A binder to this site on a Streptomyces acyl carrier protein must satisfy two kinds of chemistry at once. The largely helical surface exposes leucine, valine and methionine side chains, which favor burial, beside acidic groups that need water or a polar partner.

Target: MTVPTVPTREEIVAQLAEILHEVAGVVPAEVTEEKSLVEELDVDSLAMAEVIVVAEERFGIELPEEEMKDMRTVLDIVIRVEKRAAS

Starting nanobody: QVQLVESGGGLVQPGGSLRLSCAASGITSGYNFMGWYRQAPGKQRELVARSYTSSRSKYADSVKGRFTISRDNDKSTVYLQMNSLKPEDTAVYYCNIREFPPGTFDGTDSWGQGTQVTVSS

Modelled complex:
Amino acid sequence: MTVPTVPTREEIVAQLAEILHEVAGVVPAEVTEEKSLVEELDVDSLAMAEVIVVAEERFGIELPEEEMKDMRTVLDIVIRVEKRAAS
Amino acid sequence: QVQLVESGGGLVQPGGSLRLSCAASGITSGYNFMGWYRQAPGKQRELVARSYTSSRSKYADSVKGRFTISRDNDKSTVYLQMNSLKPEDTAVYYCNIREFPPGTFDGTDSWGQGTQVTVSS
């Protein structure tokens, strides 16, 4: 990687939409930051664990799985990616 | 309450192999992750290997290519095959299970009491 830049929120959401599609079959166009992972996108705990592992790889960050309980919306993941990518 | 019983630890020469087993009982959720952590004297407990789904596992960088986690769901047992052991692998190895109620990401951890692995000539 030449010069690391902190991804924009829009870039993070787009990458998460791809991950959610790959892992859980979510339609990427339905992924917006305010969407509920369980209630609106139908993501269960097994799919969520896989999303976290893939996100760690793609963003080059660590997302502790004990924080899963605090990730109710797409935005909750986005905020954590932003925080870890900026550090 | 989930109970975890580790076995298979011991003393082994550098370059040797051990296979750890962890038998779980009392599992109450169909959604759970199983894994192995270790703690060396004076160090914090660290992840060694984690089995998430049937096809997804995670390993500490220090053990990649040498250790393999596997799971037998019929026996509720997780294994850690440890090859090419080094003195740096000396630690107490703990089995862990994290259970998730349906519809929630709030997991509950259960831990074994640990099994000692010592790599020394």
């Amino acid at each position: 990687m030449t010069v690391p830049t902190v991804p924009t929120r829009e870039e993070i959401v787009a990458q998460l939409a791809e991950i959610l599609h790959e892992v859980a079959g979510v339609v990427p166009a339905e992924v917006t930051e305010e969407k509920s992972l369980v209630e609106e996108l139908d993501v269960d705990s097994l799919a969520m664990a896989e999303v976290i592992v893939v996100a760690e790889e793609r963003f080059g960050i660590e997302l502790p799985e004990e924080e899963m309980k605090d990730m109710r919306t797409v935005l909750d993941i986005v905020i954590r990616v932003e925080k870890r990518a900026a550090s | 309450q989930v109970q975890l019983v580790e076995s298979g630890g011991g003393l082994v020469q550098p370059g040797g192999s051990l296979r750890l087993s962890c038998a779980a009982s009392g599992i109450t959720s169909g959604y759970n992750f199983m894994g192995w952590y270790r703690q060396a004297p004076g160090k914090q407990r660290e992840l060694v290997a984690r089995s998430y789904t049937s096809s997804r596992s995670k390993y500490a960088d220090s053990v990649k290519g040498r250790f393999t986690i596997s799971r037998d769901n019929d026996k509720s047992t997780v294994y850690l095959q440890m090859n090419s052991l080094k003195p740096e692998d000396t630690a107490v190895y703990y089995c862990n299970i994290r259970e998730f109620p349906p519809g929630t990401f709030d997991g509950t951890d259960s831990w074994g009491q640990g099994t000692q692995v010592t790599v020394s000539s």

Residues are numbered sequentially along each chain, not by an antibody scheme. All structures and binding outcomes came from computed models and their scoring, not from measurement.

In the starting model, binder CDR3 (including R98, F100, F105 and D106) lay against the target around S45 and M68. CDR2 (including R50, Y52, T53, R56 and K58) met the helix bearing target L46 to E56 and reached E65. Y31 and F33 of CDR1 added packing.

## Variant 1: S55→P/D106→P

Binder S55 in CDR2 grazed target E50, and D106 lay against target K69. With both prolines in place, the binder was predicted to underperform the best design so far, the starting nanobody. No reliable pose emerged. Proline restricts the backbone and may have distorted either loop.

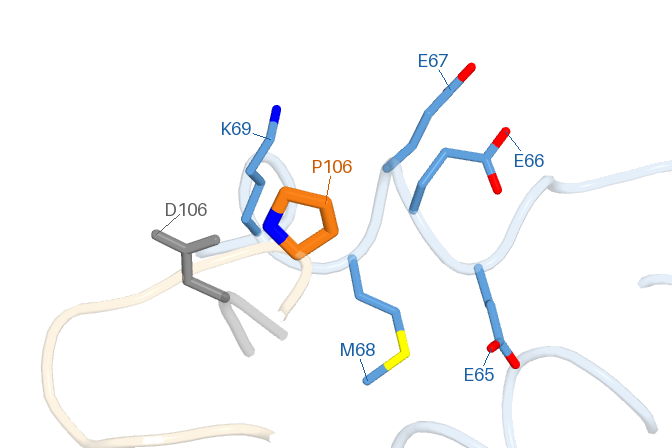
D106→P overlaid on the earlier pose near target E65 to K69, with the old side chain gray, the new one orange and target residues blue. In every panel, a dashed line is a polar contact in that particular model; the text goes by what most predictions agree on, which may be fewer bonds.

## Variant 2: Y52→D/T53→A

Binder Y52 rested on target V53, and binder T53 on target L46. Predicted binding deteriorated, and the complex could not be modelled with confidence. Both substitutions removed packing surface, and aspartate may also have been repelled by this acidic face.

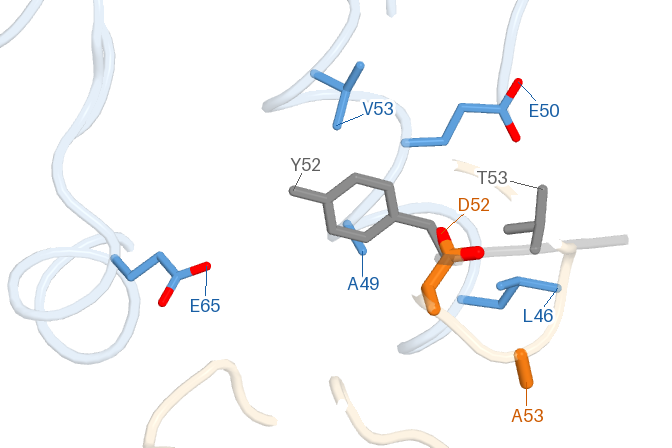
Y52→D/T53→A with target L46, A49, E50, V53 and E65.

## Variant 3: F100→V/D106→E

Binder F100 contacted target S45 and M68, while D106 met K69. In silico, the pair lowered affinity and left the placement uncertain. Valine branches close to the backbone and may have fitted poorly, but its effect could not be separated from the glutamate's.

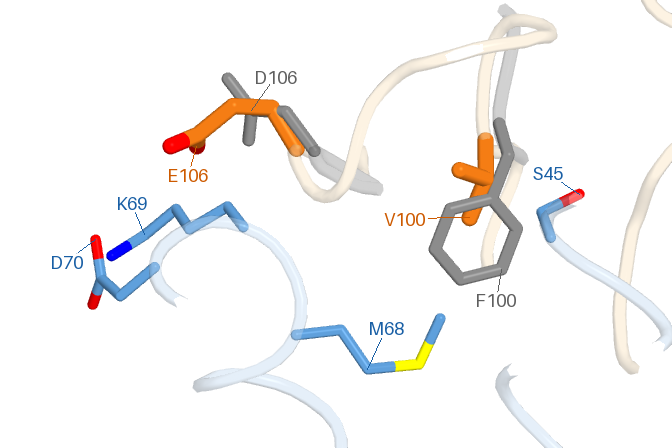
F100→V/D106→E overlaid on the earlier pose, with target S45, M68 and K69.

## Variant 4: Y52→K/T104→M

Binder Y52 covered target V53, and T104 in CDR3 only brushed target S45. This variant was predicted to fall short of the best design so far and had no dependable pose. Lysine's charge might suit an acidic target, but its flexible chain may have been a poor replacement for the ring.

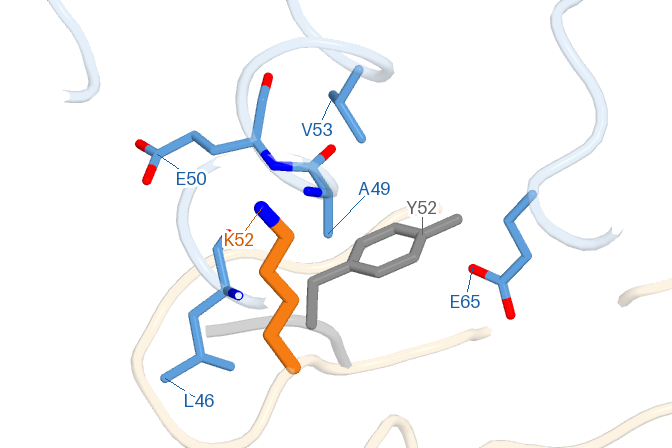
Y52→K overlaid on the earlier pose, with target A49, E50, V53 and E65.

## Variant 5: G103→F/F105→V

Binder G103 made marginal contact with target V38. F105 sat in a pocket formed by target L37, V38, V43, D44, S45, M48 and M68, and its backbone hydrogen-bonded to that of K69. Modelled binding worsened, with no clear docking arrangement. Valine probably underfilled the pocket, and a ring at 103 may have crowded the loop.

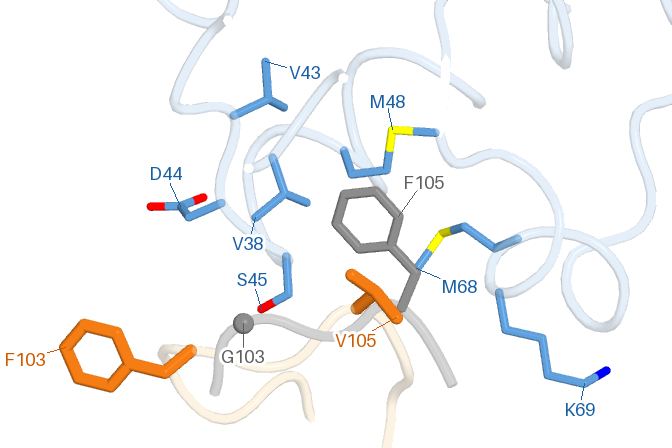
G103→F/F105→V with target V38, V43, S45, M48 and M68.

## Variant 6: S55→T/D106→S

Binder S55 lay just within reach of target E50, and D106 adjoined K69. The substitutions were expected to reduce affinity, and the pose was unresolved. Losing a negative charge beside the lysine was one possible cause.

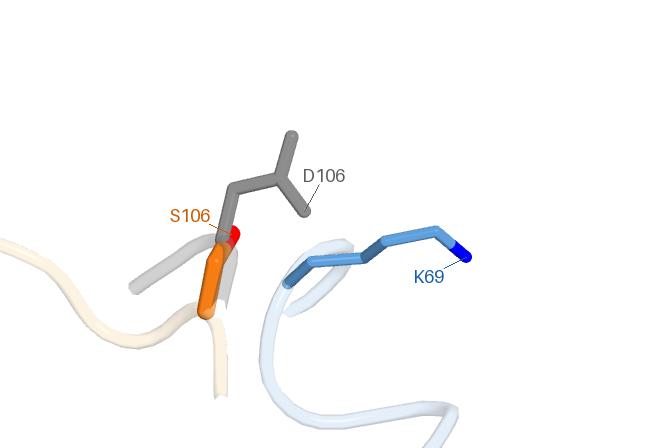
D106→S beside target K69.

## Variant 7: Y52→F/R56→K

Binder Y52 packed against target V53, while R56 packed against E50 and formed a salt bridge with it. With this pair, the binder was predicted to trail the best design so far and could not be placed reliably. Both changes were conservative, and no contacts were available to explain the loss.

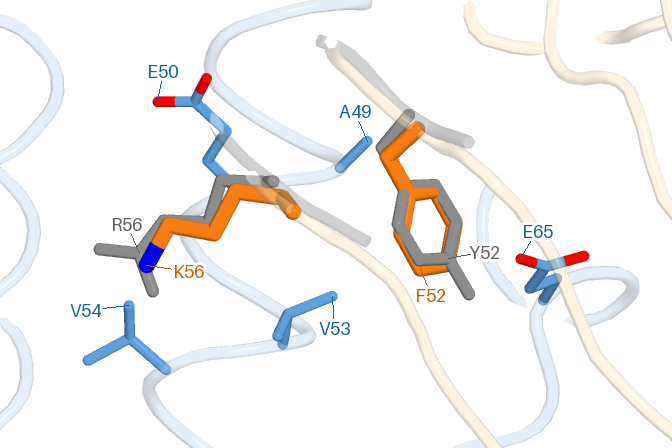
Y52→F/R56→K with target A49, E50, V53 and E65.

## Variant 8: F100→Y/F105→V

Binder F100 lay on target S45 and M68, beside the pocket that held F105. Computed binding declined, without a trustworthy pose. Valine at 105, shared with variant 5, again suggested an underfilled pocket, although the added hydroxyl at 100 may have contributed.

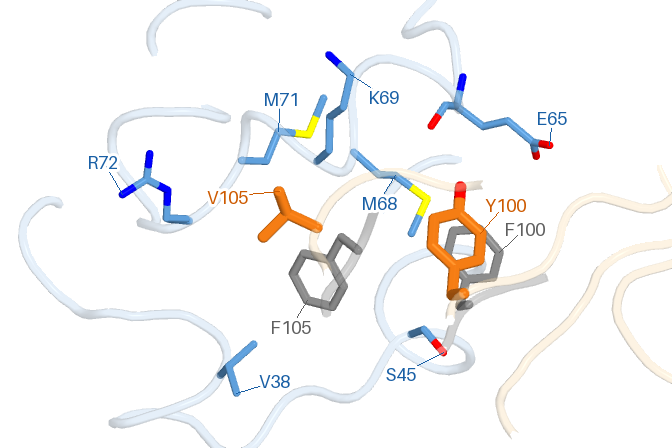
F100→Y/F105→V overlaid on the earlier pose, with target V38, S45, M68 and K69.

## Variant 9: Y52→D/F100→L

The replaced binder rings had covered target V53 (Y52) and S45 and M68 (F100). In silico, affinity fell and the binding mode was undefined. Aspartate at 52, shared with variant 2, was a plausible cause, so little could be concluded about leucine.

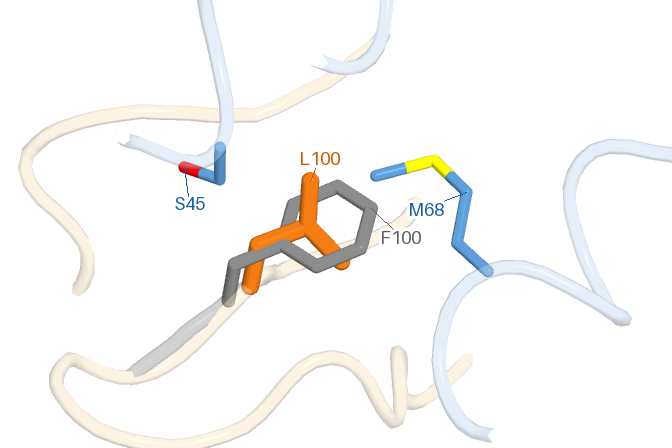
F100→L overlaid on the earlier pose, with target S45 and M68.

## Variant 10: Y52→W/F105→L

Binder Y52 met target V53, and F105 occupied the pocket between V38 and M68. The variant was predicted to do worse than the best design so far, and its pose was doubtful. Tryptophan may have been too bulky, or leucine too small to replace a flat ring.

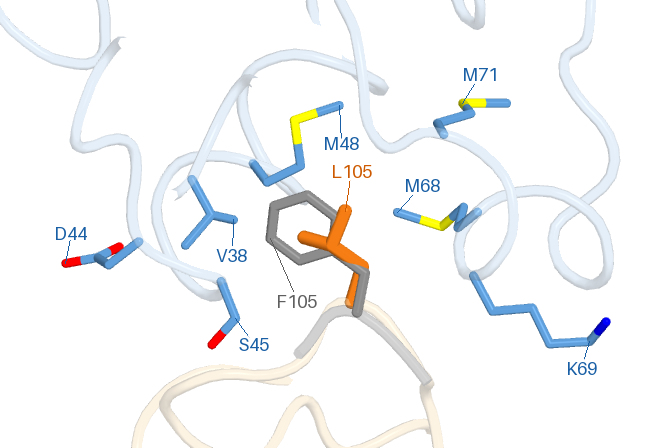
F105→L with target V38, S45, M48 and M68.

## Variant 11: F100→W

Binder F100 bridged target S45 and M68. Predicted binding weakened, and no convincing complex formed. This lone substitution suggested that the position had too little room for an indole.

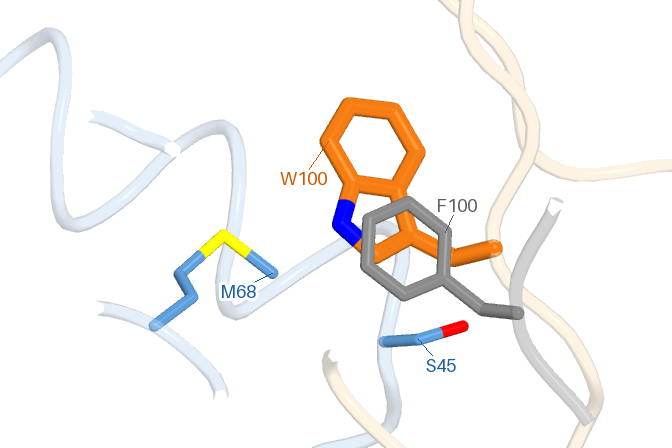
F100→W with target S45 and M68.

## Variant 12: F105→L/D106→N

Binder F105 filled the target pocket, and neighboring D106 touched K69. The pair was expected to lower affinity and gave no credible placement. It removed both a ring and a charge, and either loss could have mattered.

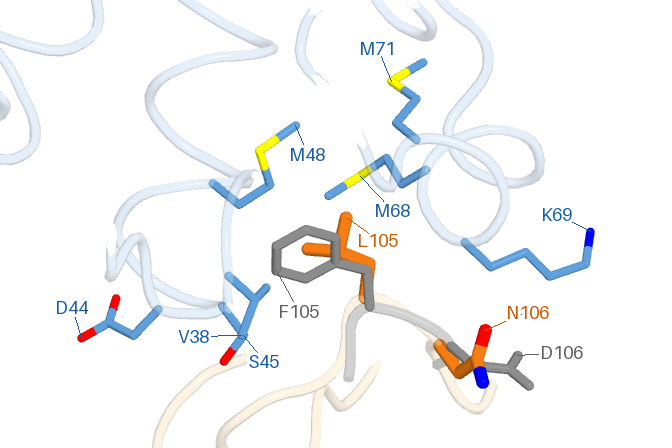
F105→L/D106→N with target V38, M48, M68 and K69.

## Variant 13: D106→W

Binder D106 rested against target K69. With tryptophan there, the binder was predicted to underperform the best design so far, and its orientation was uncertain. A large neutral ring probably suited this charged rim less well than a carboxylate.

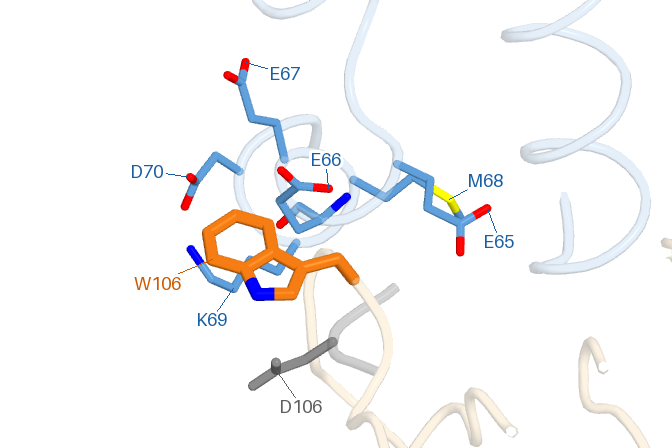
D106→W overlaid on the earlier pose, with target E65 to D70.

## Variant 14: T53→N

Binder T53 packed against target L46. Predicted binding was essentially unchanged, and the substitution was not kept. N53 left L46 and only skimmed target E50. Binder Y31 gained packing on A49, while R56, R98 and F105 lost packing on E50, E66 and V43, respectively. The threonine contact therefore appeared dispensable.

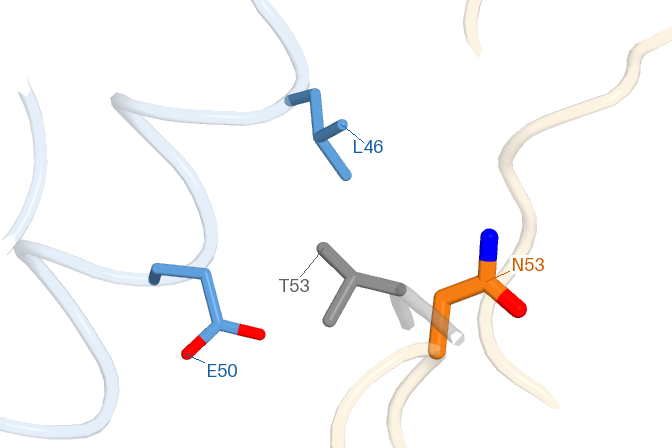
T53→N with target L46 and E50.

## Variant 15: F105→Y

Binder F105 packed on target L37, V38, V43, D44, S45, M48 and M68, with a backbone hydrogen bond to K69. In silico, tyrosine raised affinity greatly, and this became the best design so far. Y105 kept that packing and hydrogen-bonded to the backbone of target V43, while the bond to K69 was no longer seen. The ring presumably still filled the pocket, with its hydroxyl satisfying a polar backbone group in the wall.

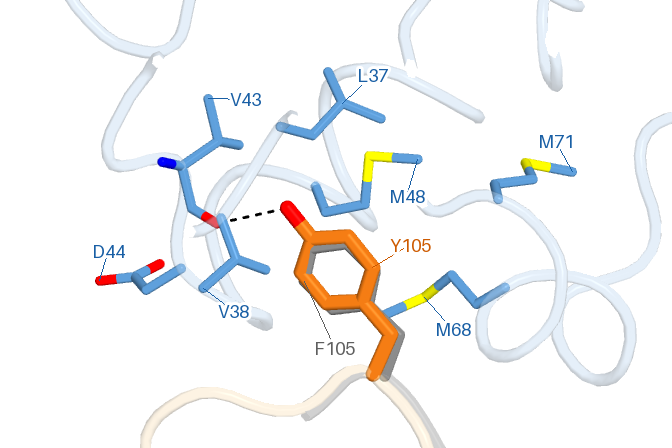
F105→Y with target L37, V38, V43, M48 and M68.

## Variant 16: G103→S/D106→E

In the Y105 design, binder G103 grazed target V38 and D106 lay on K69. With both substitutions, the binder was predicted to fall far below the best design so far, and neither was kept. The new residues retained those contacts. The backbones of binder P101 and P102 gained hydrogen bonds to target S45, but Y105 lost packing on V43 and D44, and R56 on E50. These shifts did not readily explain so large a drop.

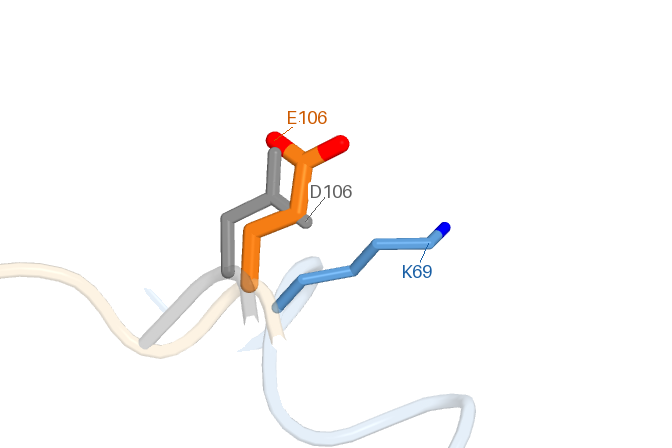
D106→E beside target K69.

## Variant 17: F100→L/G103→S

Again in the Y105 design, binder F100 contacted target S45 and M68, and G103 brushed V38. Predicted binding improved, and both substitutions were carried forward. L100 touched only S45, and S103 remained peripheral. Binder Y31, S54 and the P101 backbone gained hydrogen bonds to target D44, E50 and S45, respectively, while Y105 lost packing on V43 and D44. The loops may have resettled to trade packing for polar contacts, though neither substitution could be credited alone.

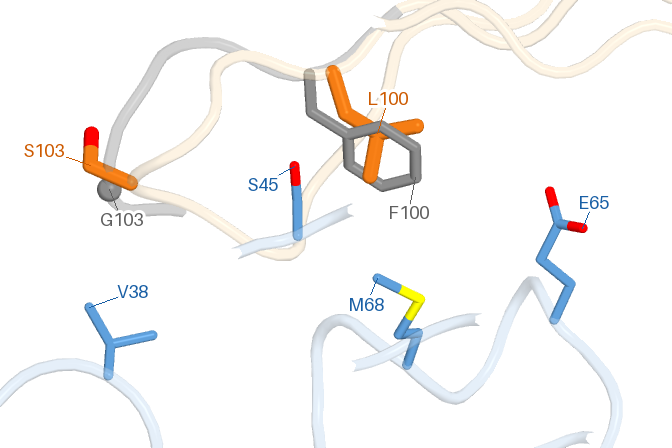
F100→L/G103→S with target V38, S45, E65 and M68.

## Variant 18: R56→L/D106→E

Binder R56 now packed on target E50 and V53 without its original salt bridge, and D106 still met K69. The pair was expected to raise affinity and was adopted. L56 packed on E50, and E106 on K69. Binder T53 regained contact with L46, and S54 lost its hydrogen bond to E50. Leucine may have sufficed where arginine supplied only packing. Since S103 and E106 had fared badly together in variant 16, their effect apparently depended on the surrounding residues.

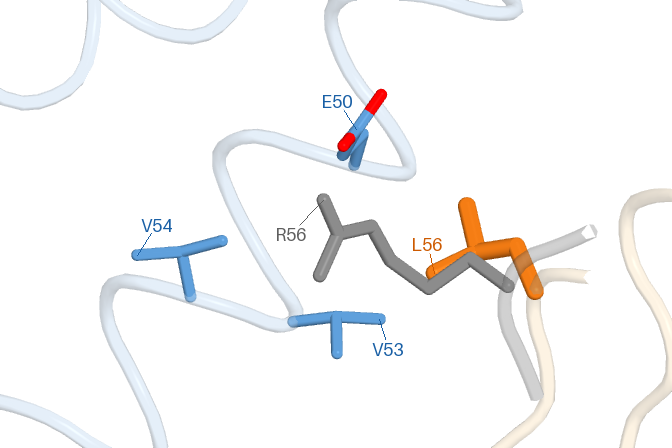
R56→L with target E50, V53 and V54.

## Final design and site preferences

The best design overall was variant 18, carrying R56→L/F100→L/G103→S/F105→Y/D106→E. It had a confidently modelled interface and was predicted to bind far better than the starting nanobody.

Final sequence: QVQLVESGGGLVQPGGSLRLSCAASGITSGYNFMGWYRQAPGKQRELVARSYTSSLSKYADSVKGRFTISRDNDKSTVYLQMNSLKPEDTAVYYCNIRELPPSTYEGTDSWGQGTQVTVSS

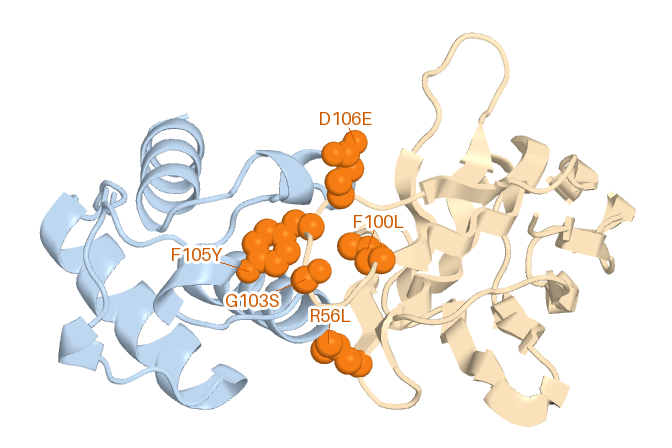
The final complex, with the target pale blue, the binder pale orange and side chains that differ from the start shown as orange spheres.

Above all, the predictions favored tyrosine at binder position 105, with its ring among target L37, V38, M48 and M68 and a hydrogen bond to the V43 backbone. This was the only gain traced to a single substitution. Nearby, they favored the P101 and P102 backbones bonding to target S45, leucine at 100 and an acidic residue at 106 beside K69.

Elsewhere, the favored model covered target L46, A49 and V53 with binder Y31, F33 and Y52, and placed L56 against E50. Target acids had polar partners: binder R50, R98 and Y52 for E65, K58 for E56, Y31 for D44 and framework Y37 for E66.

The predictions disfavored tryptophan at 100 or 106. Every variant that replaced Y52, put valine or leucine at 105, or removed the charge at 106 also fared worse, although nearly all carried a second substitution. Peripheral substitutions were best judged in combination, because the same residues accompanied both predicted losses and predicted gains.